User: Which surface of the abasic site processing protein from Flavobacteriaceae does this nanobody cover?

Target: MCYHTSQKKQNRETIKNDFGVNVIDSDYIPTYYHVNGFQRPQMMVITEQEPEKIQLATWSIAPPNSEDIMGYWKKTGGGCVNTRIESLFEARTPYWKKDAILGNKCVFIVDGMFKVYTASNKNKIPMLVRRPNDELFGVLGYYTEQGGILTASMLTTDSDDFIGQFHKRMTFAFEPQDVEYFFQLNSEEDFKNEIQVHQTRGFEYYSVSHDVINSHKESNRPDIISKVDYPELNTLF

Starting nanobody: QVQLVESGGGLVQAEGSLRLSCLVSGDISDAQSVGWYRQAPGKQREFVARIYLLGLISYADSVRGRFTISKDNSKKTLYLQMGSLQPEDTAVYYCRLDSTYEYWGQGTQVTVSS

Folding the sequences together gives this model.
């Protein structure tokens, strides 16, 4: 479940300073206490082609020469919000994706990820995974551009032990200072090495409302990120 | 404030066994995981084993199958049962608890001789 995030920061100077950029190229800051990638939201990204600024991208990647982006999304479905990094090195993968990962990497700017823990009684418990001080962090992705519109997908890999508590797949989450490092990954070998060494570090989590995973409930509200206790969960001792 | 106190270290012959304990005290209501690390002379501190809040247990490859991590919640004690010990297991073993902050014990020496 790698398609539920938050980004609650609104102060432009704070966002720019955290990522070391000079400009946010947008009239507004997309703000979400919770957002589902399948809603194709606008997201803040830093692109490797223009790393000096933050731009908006639609979270749902499309080919760079598509004449019907909406038709592409309907046909492709969930494969537009998350991309398995391993698939980008397979022979059957379309060339535009292979080109994009090598030259059009991007970083999604977020402050939380929502995960689902399945308890022993099969109850699904949403968890907010975040930095302890609610700090912004980056998530690695790739993008294409068509007619001045950026579209992007997050990249996923096999989970480390921390994210493995929830799910077998994870995103590449990292601190803002590491953006330049990730942009230097330029070959299949570079990505294979990064897959082996990447760890989700410096994160905490707590349980939140079921409304995060209920498509019939309004979930983009301030109290969605409030802690909710569940009897299925124990303390560490 | 959290305190971690390791015990059970000592000198043991190769192929022997040893059980380490870590007594945990203080406010741990926000703790996410507890585990063991070790540091051999001249080497970096390395991960050994960990129990996460939600029950996942994780081991370093070098100890998998030989060491067993466990805990006794009523005694607030973490354990490391070490079997088939080799000289390469010689190190100071540290208990670590992760919460808002990371907490470390002072360490207990394990020495494996032939």
């Amino acid at each position: 479940m790698c398609y539920h995030t938050s980004q609650k920061k609104q102060n432009r100077e704070t966002i720019k300073n955290d990522f070391g950029v000079n400009v946010i190229d947008s009239d507004y800051i997309p703000t979400y206490y919770h957002v589902n990638g399948f809603q194709r939201p606008q997201m803040m990204v830093i692109t490797e082609q223009e790393p000096e600024k933050i731009q908006l991208a639609t979270w749902s990647i499309a080919p760079p020469n598509s004449e019907d982006i909406m038709g592409y999304w309907k046909k492709t479905g969930g494969g537009c919000v998350n991309t398995r990094i391993e698939s980008l090195f397979e022979a059957r993968t379309p060339y535009w994706k292979k080109d994009a990962i090598l030259g059009n990497k991007c970083v999604f700017i977020v402050d939380g990820m929502f995960k689902v823990y399945t308890a022993s009684n099969k109850n699904k418990i949403p968890m907010l995974v975040r930095r302890p001080n609610d700090e912004l962090f980056g998530v690695l992705g790739y993008y294409t551009e068509q007619g001045g519109i950026l579209t992007a997908s997050m990249l996923t890999t096999d989970s480390d032990d921390f994210i493995g508590q929830f799910h077998k797949r994870m995103t590449f989450a990292f601190e803002p200072q590491d953006v330049e490092y990730f942009f230097q990954l330029n070959s299949e070998e570079d990505f294979k090495n990064e897959i082996q060494v990447h760890q989700t570090r410096g994160f905490e989590y707590y349980s939140v409302s079921h409304d995060v995973i209920n498509s019939h409930k309004e979930s983009n509200r301030p109290d969605i990120i409030s802690k909710v206790d569940y009897p299925e969960l124990n303390t560490l001792f | 404030q959290v305190q971690l106190v390791e015990s059970g270290g000592g000198l043991v012959q190769a192929e022997g066994s040893l059980r380490l304990s870590c007594l945990v005290s203080g406010d741990i209501s926000d703790a996410q995981s507890v585990g063991w690390y070790r540091q051999a002379p001249g080497k970096q501190r390395e991960f050994v084993a960990r129990i996460y809040l939600l029950g996942l247990i994780s081991y370093a490859d070098s100890v998998r199958g030989r060491f067993t991590i466990s805990k006794d919640n009523s005694k607030k004690t973490l354990y490391l049962q070490m079997g088939s010990l080799q000289p390469e297991d010689t190190a100071v073993y540290y208990c670590r608890l992760d919460s808002t902050y990371e907490y470390w014990g002072q360490g207990t020496q394990v020495t494996v001789s032939s």

Reply: It covers the target's helical residues Asp161, Phe162, Gln165 and Phe166, strand residues Tyr117 and Tyr205, and tail from Thr235 to Phe237. The nanobody's CDR2 loop lies mainly over the helical and strand residues, while CDR1 and the framework meet the tail. Numbering is sequential along each chain, with no antibody scheme. All structures and binding effects here are computed, not measured.

User: What happens with the nanobody replacements Ser33→His and Tyr52→Ile?

Reply: Predicted binding is reduced. Tyr52 in CDR2 rests against the target's Asp161, Phe162 and Gln165, while Ser33 in CDR1 only grazes its Leu236. The variant has no reliable pose, so losing the broad aromatic ring is only a possible explanation.

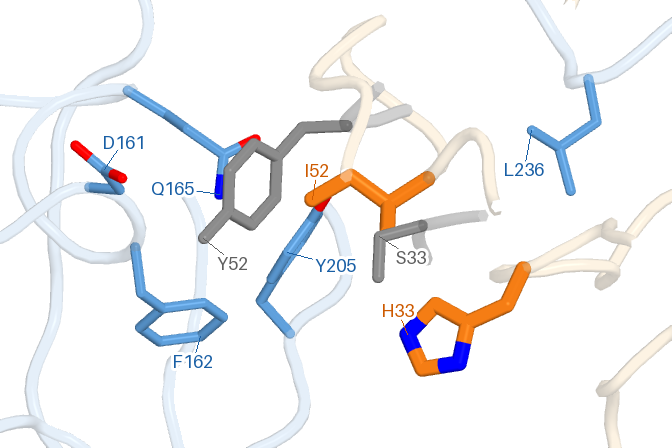
Tyr52→Ile and Ser33→His near the target's Asp161, Phe162, Gln165 and Leu236, with old side chains gray, new ones orange and target residues blue. Here and below, any dashes link polar atoms that lie close in one sampled model; the text goes by what most predictions agree on, which may be fewer bonds.

User: What about Gln32→Pro with Ser58→Leu?

Reply: Predicted binding is essentially unchanged, so the starting design stays. Proline in CDR1 still touches the target's Tyr205 but loses glutamine's hydrogen bond to its backbone. Leucine in CDR2 gives up serine's bond to the target's Asp161. New contacts may compensate: the nanobody's Asp30 reaches the target's Lys227, and Tyr52 bonds to the target's Phe203 backbone.

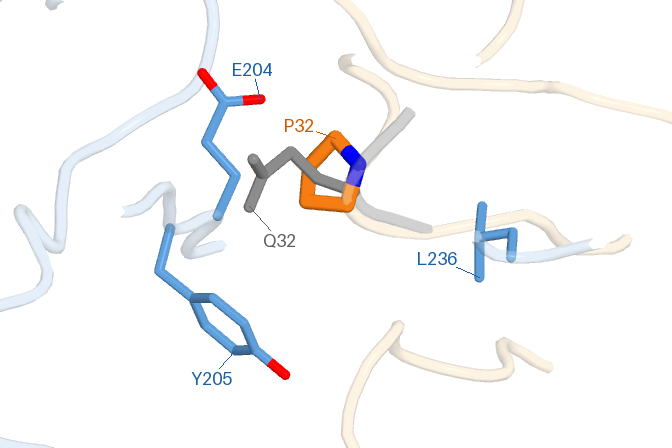
Gln32→Pro near the target's Glu204, Tyr205 and Leu236, with the old binder laid onto the new pose.

User: And Ile51→Val with Leu54→Ile, both in CDR2?

Reply: This design comes out behind in the prediction, with no dependable pose. Ile51 hardly touches the target, but Leu54 nestles against its aromatic Tyr117, Phe166 and Tyr205. Isoleucine is equally hydrophobic but branches nearer the backbone, which may fit less well, though either replacement could be responsible.

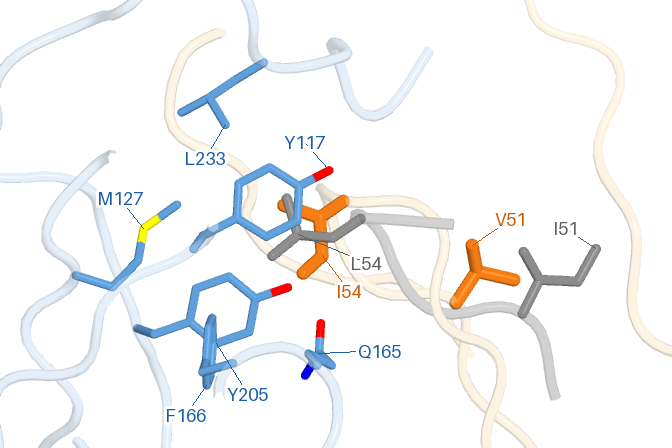
Leu54→Ile and Ile51→Val, with the target's Tyr117, Phe166 and Tyr205.

User: How do Leu54→Phe and Ser58→Thr fare?

Reply: The nanobody is less likely to bind, by the model, and its placement is uncertain. Threonine retains the hydroxyl that serine offers the target's Asp161, whereas phenylalanine may be too bulky for leucine's place among the rings.

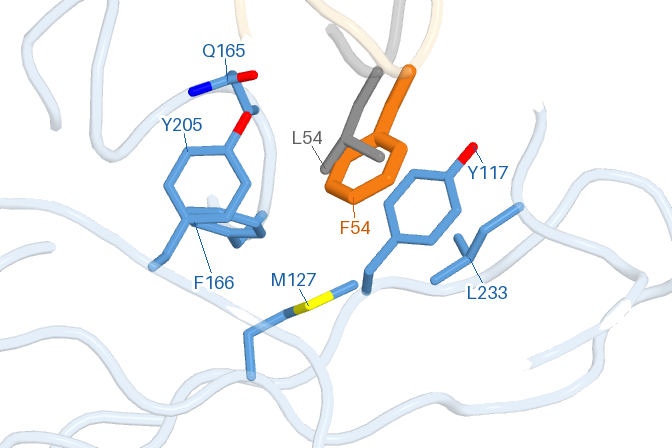
Leu54→Phe beside the target's Tyr117, Phe166 and Tyr205.

User: What does Leu97→Ile do in CDR3?

Reply: Predicted affinity stays about level, and the replacement is not kept. Leucine only brushes the target's Leu236, and isoleucine makes no lasting contact, so this position seems peripheral. The bond from Ser58 to the target's Asp161 also disappears, at no evident cost.

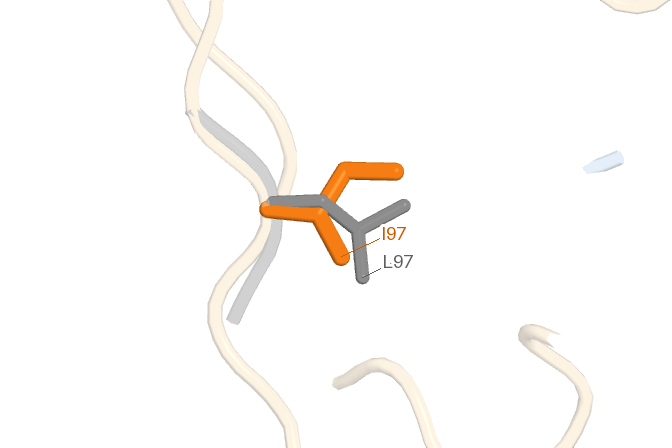
Leu97→Ile, with the old binder laid onto the new pose and no target residue close enough to draw.

User: Suppose Leu54→His is paired with Leu97→Trp?

Reply: Predicted affinity falls, and no trustworthy pose emerges. Histidine puts a polar ring where leucine meets the target's aromatics, and tryptophan adds bulk at the interface's edge. Either could hurt.

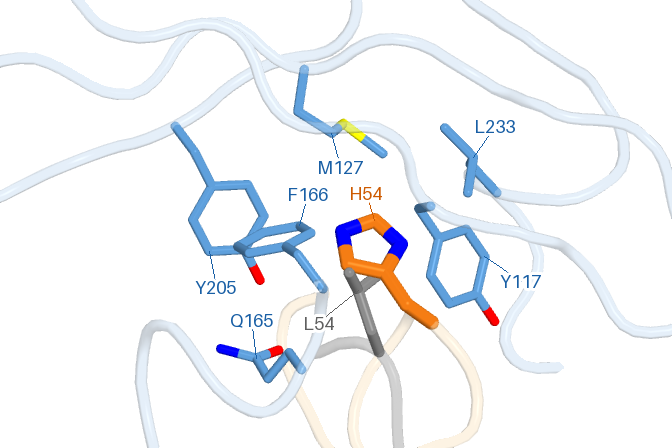
Leu54→His near the target's Tyr117, Phe166 and Tyr205.

User: And Leu54→Ser alone?

Reply: It leaves the nanobody less likely to bind, by the model, and this time the loss belongs to one replacement. There is no firm pose to inspect, but small, polar serine probably cannot supply leucine's hydrophobic contact with the target's Tyr117, Phe166 and Tyr205.

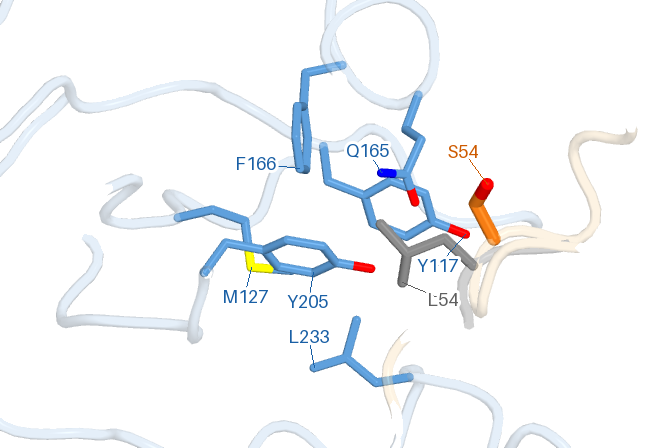
Leu54→Ser facing the target's Tyr117, Phe166 and Tyr205.

User: What comes of Tyr52→His with Leu54→Val?

Reply: The pair comes out behind in the prediction, without a settled pose. Both side chains shrink, so histidine may cover less of the target's Phe162 and valine may fall short of its aromatic cluster.

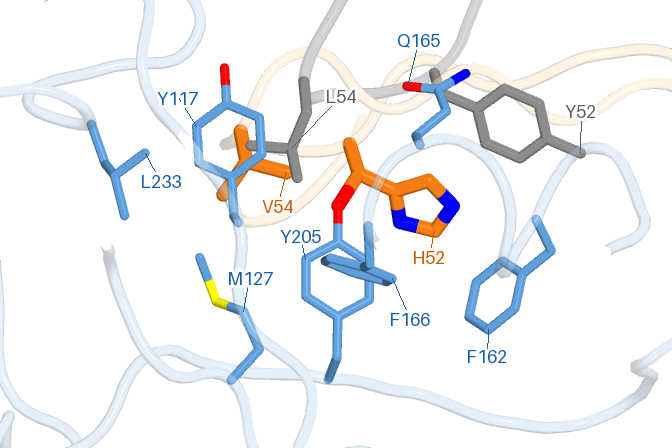
Leu54→Val and Tyr52→His, with the target's Tyr117, Phe162, Phe166 and Tyr205.

User: How about Ser33→Pro with Leu54→Ser?

Reply: Predicted binding is reduced, and the pose is unresolved. Serine at 54 is unfavorable alone, so this says little about proline beside the target's Leu236, except that it brings no rescue.

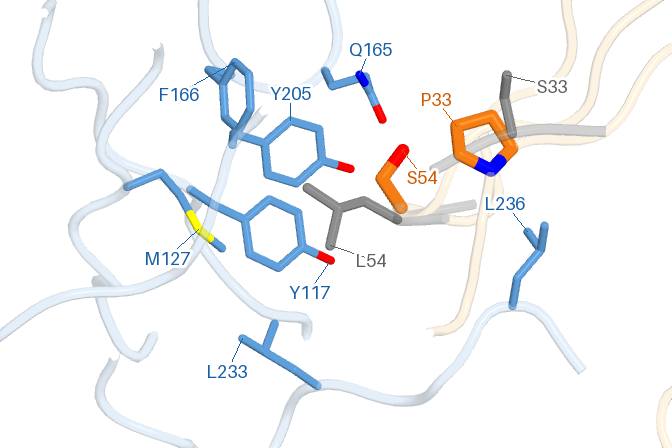
Leu54→Ser and Ser33→Pro near the target's Tyr117, Phe166, Tyr205 and Leu236, with the variant laid onto the earlier design's pose.

User: And Ile51→Val with Tyr52→Val?

Reply: Predicted affinity falls, with no convincing pose. Valine probably cannot span the target's Asp161, Phe162 and Gln165 as tyrosine does. Still, every replacement of Tyr52 comes with a second change, so its importance is an inference.

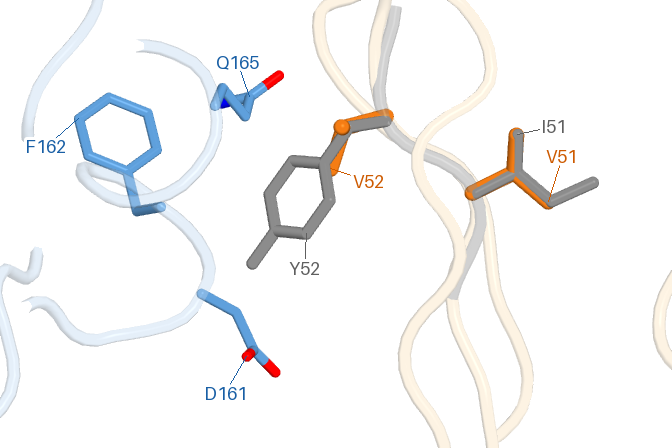
Tyr52→Val and Ile51→Val near the target's Asp161, Phe162 and Gln165, with the variant laid onto the earlier design's pose.

User: What do Ser58→Thr and Thr100→His give?

Reply: Predicted binding is improved, making this the best design so far, and both replacements carry forward. Thr58 still leans on the target's Asp161, though without serine's hydrogen bond. In CDR3, Thr100 has no steady contact, whereas the longer histidine reaches the target's Pro132. That added surface may help, but the two effects cannot be separated.

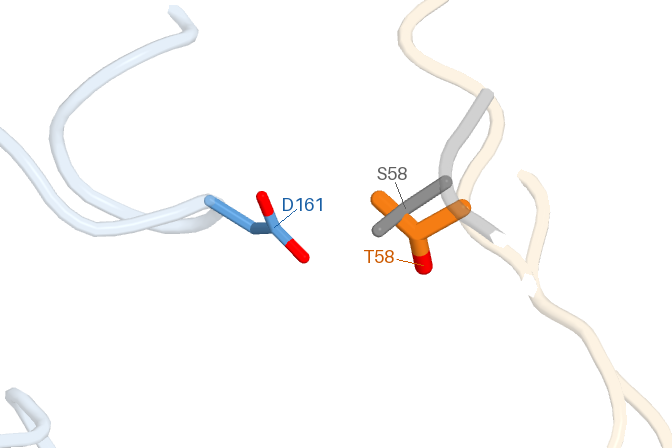
Ser58→Thr beside the target's Asp161.

User: From there, what about Val34→Asp and Thr58→Arg?

Reply: Predicted affinity falls sharply, and the model cannot place the nanobody reliably. Val34 in CDR1 sits against the target's Leu236 and Phe237, where burying a charge should be costly. Arginine could in principle pair with the target's Asp161, but is much bulkier than threonine and may share the blame.

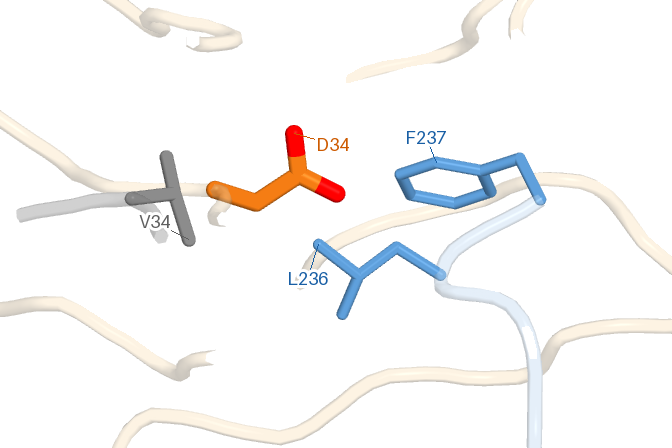
Val34→Asp next to the target's Leu236 and Phe237.

User: What is the effect of Ala31→Pro?

Reply: This design comes out behind the best design so far in the prediction. Ala31 touches the target's Leu236, and proline's ring may crowd that contact or distort CDR1, though no clear pose is available to check.

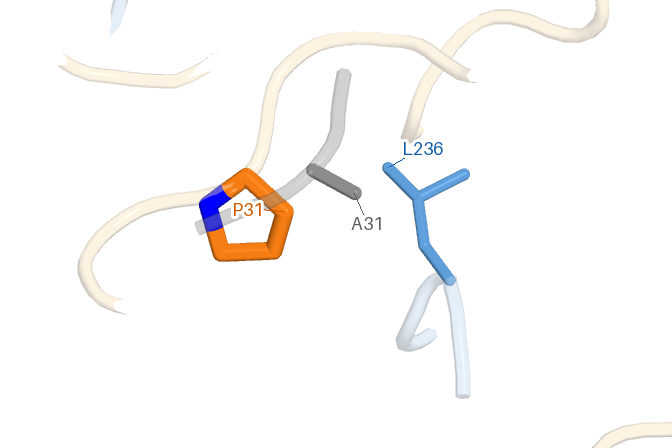
Ala31→Pro beside the target's Leu236.

User: And Ser33→Ala with Leu54→Pro?

Reply: The nanobody is much less likely to bind, by the model, and has no credible pose. Alanine is a modest change near the target's Leu236. Proline is the likelier cause, since it removes leucine's reach into the aromatic cluster and constrains the CDR2 backbone.

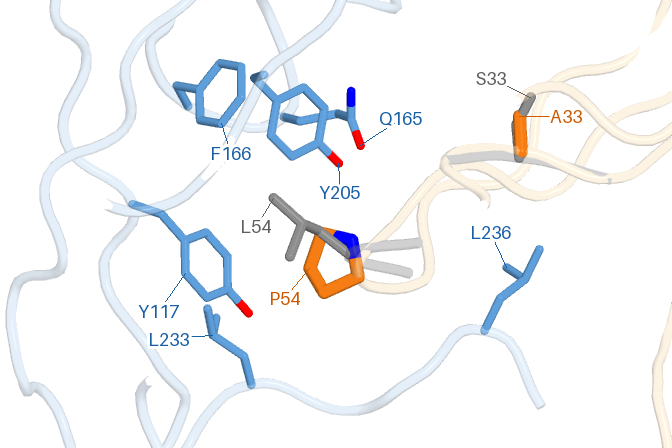
Leu54→Pro and Ser33→Ala near the target's Tyr117, Phe166, Tyr205 and Leu236, with the variant laid onto the earlier design's pose.

User: What does Leu53→Gln do in CDR2?

Reply: Predicted affinity rises, and this becomes the best design so far. Glutamine preserves leucine's packing against the target's Thr235 and Leu236, and its amide adds hydrogen bonds to the target's Tyr205 and Asn234 backbone. The site apparently suits a side chain with a nonpolar stem and a polar tip.

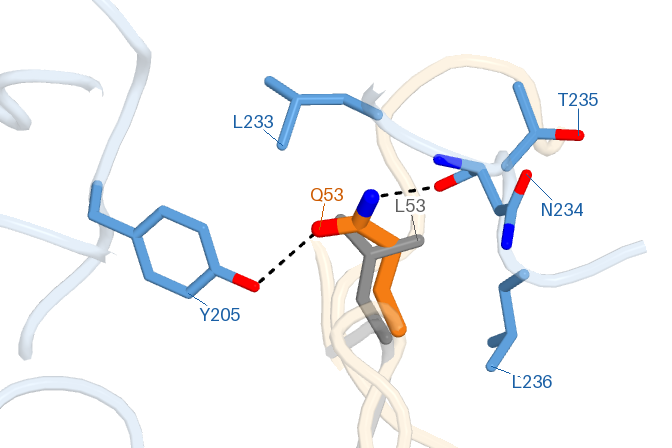
Leu53→Gln among the target's Tyr205, Asn234, Thr235 and Leu236.

User: What if Ile28→Thr and Tyr101→Gly are added?

Reply: The design comes out ahead in the prediction, and both are kept. Threonine in CDR1 touches the target's Phe237 just as isoleucine does, and neither residue at 101 in CDR3 holds a contact with the target. The contacts do not explain this gain.

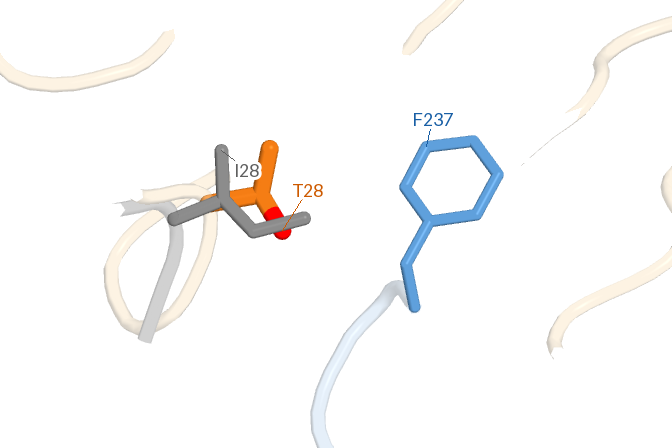
Ile28→Thr against the target's Phe237.

User: And Gln32→Asn with Ser33→Gly?

Reply: Predicted binding is improved over the best design so far, so both stay. The shorter asparagine keeps the packing on the target's Tyr205 and the bond to its backbone, but lets go of its Glu204. Glycine, like serine, only skims the target's Leu236. Meanwhile, the backbone of His100 gains a hydrogen bond to Glu204, and the nanobody's Leu56 loses touch with the target's Gln165. Smaller residues may let the loops settle differently, though neither replacement can be credited alone.

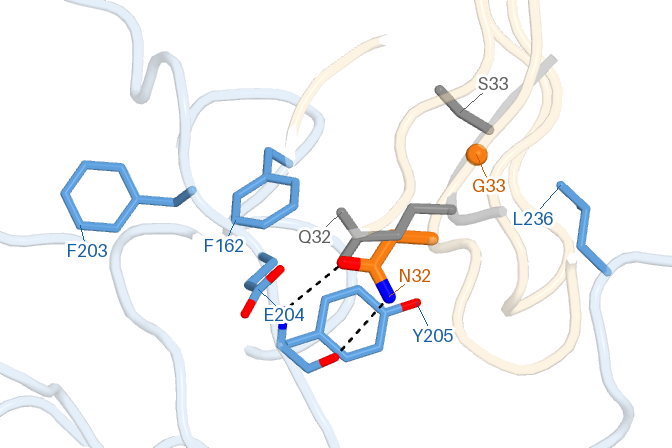
Gln32→Asn and Ser33→Gly near the target's Glu204, Tyr205 and Leu236.

User: Which design is best overall?

Reply: The one combining Ile28→Thr, Gln32→Asn, Ser33→Gly, Leu53→Gln, Ser58→Thr, Thr100→His and Tyr101→Gly. It comes out far ahead of the start in the prediction, with a confidently modelled interface.

Its sequence: QVQLVESGGGLVQAEGSLRLSCLVSGDTSDANGVGWYRQAPGKQREFVARIYQLGLITYADSVRGRFTISKDNSKKTLYLQMGSLQPEDTAVYYCRLDSHGEYWGQGTQVTVSS

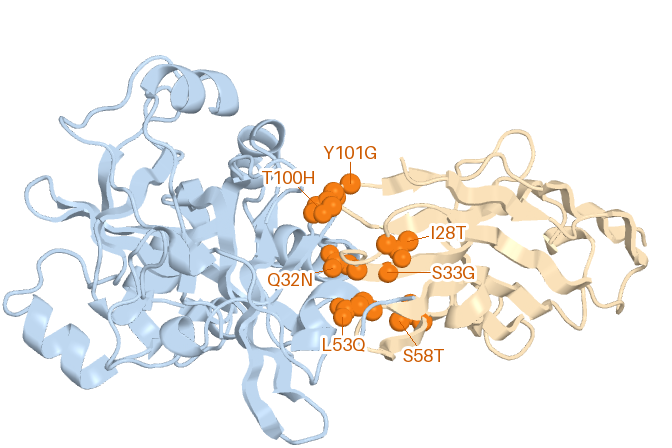
The whole final complex, with the target pale blue, the binder pale orange and side chains that differ from the start as orange spheres.

User: So what does this target want from a binder?

Reply: The predictions favor hydrophobic contact in two places. The target's Tyr117, Phe166 and Tyr205 suit leucine at nanobody position 54, with Tyr52 alongside on the target's Phe162. The target's Leu236 and Phe237 suit compact, nonpolar Ala31 and Val34, supported by Thr28 and the framework's Val24, Lys71, Asn73 and Lys76.

Around these, the predictions favor polar partners, most clearly Gln53 bonding to the target's Tyr205 and Asn234. In the best design, Asn32 also bonds to the target's Tyr205 backbone, His100 bonds to its Glu204, and Asp30 forms a salt bridge with its Lys227. A hydrogen bond from position 58 to the target's Asp161 appears dispensable.

The predictions argue against serine at 54 and proline at 31. On evidence from paired replacements, they also discourage other substitutes for Leu54, shrinking Tyr52, and putting a charge at 34 against the target's hydrophobic tail.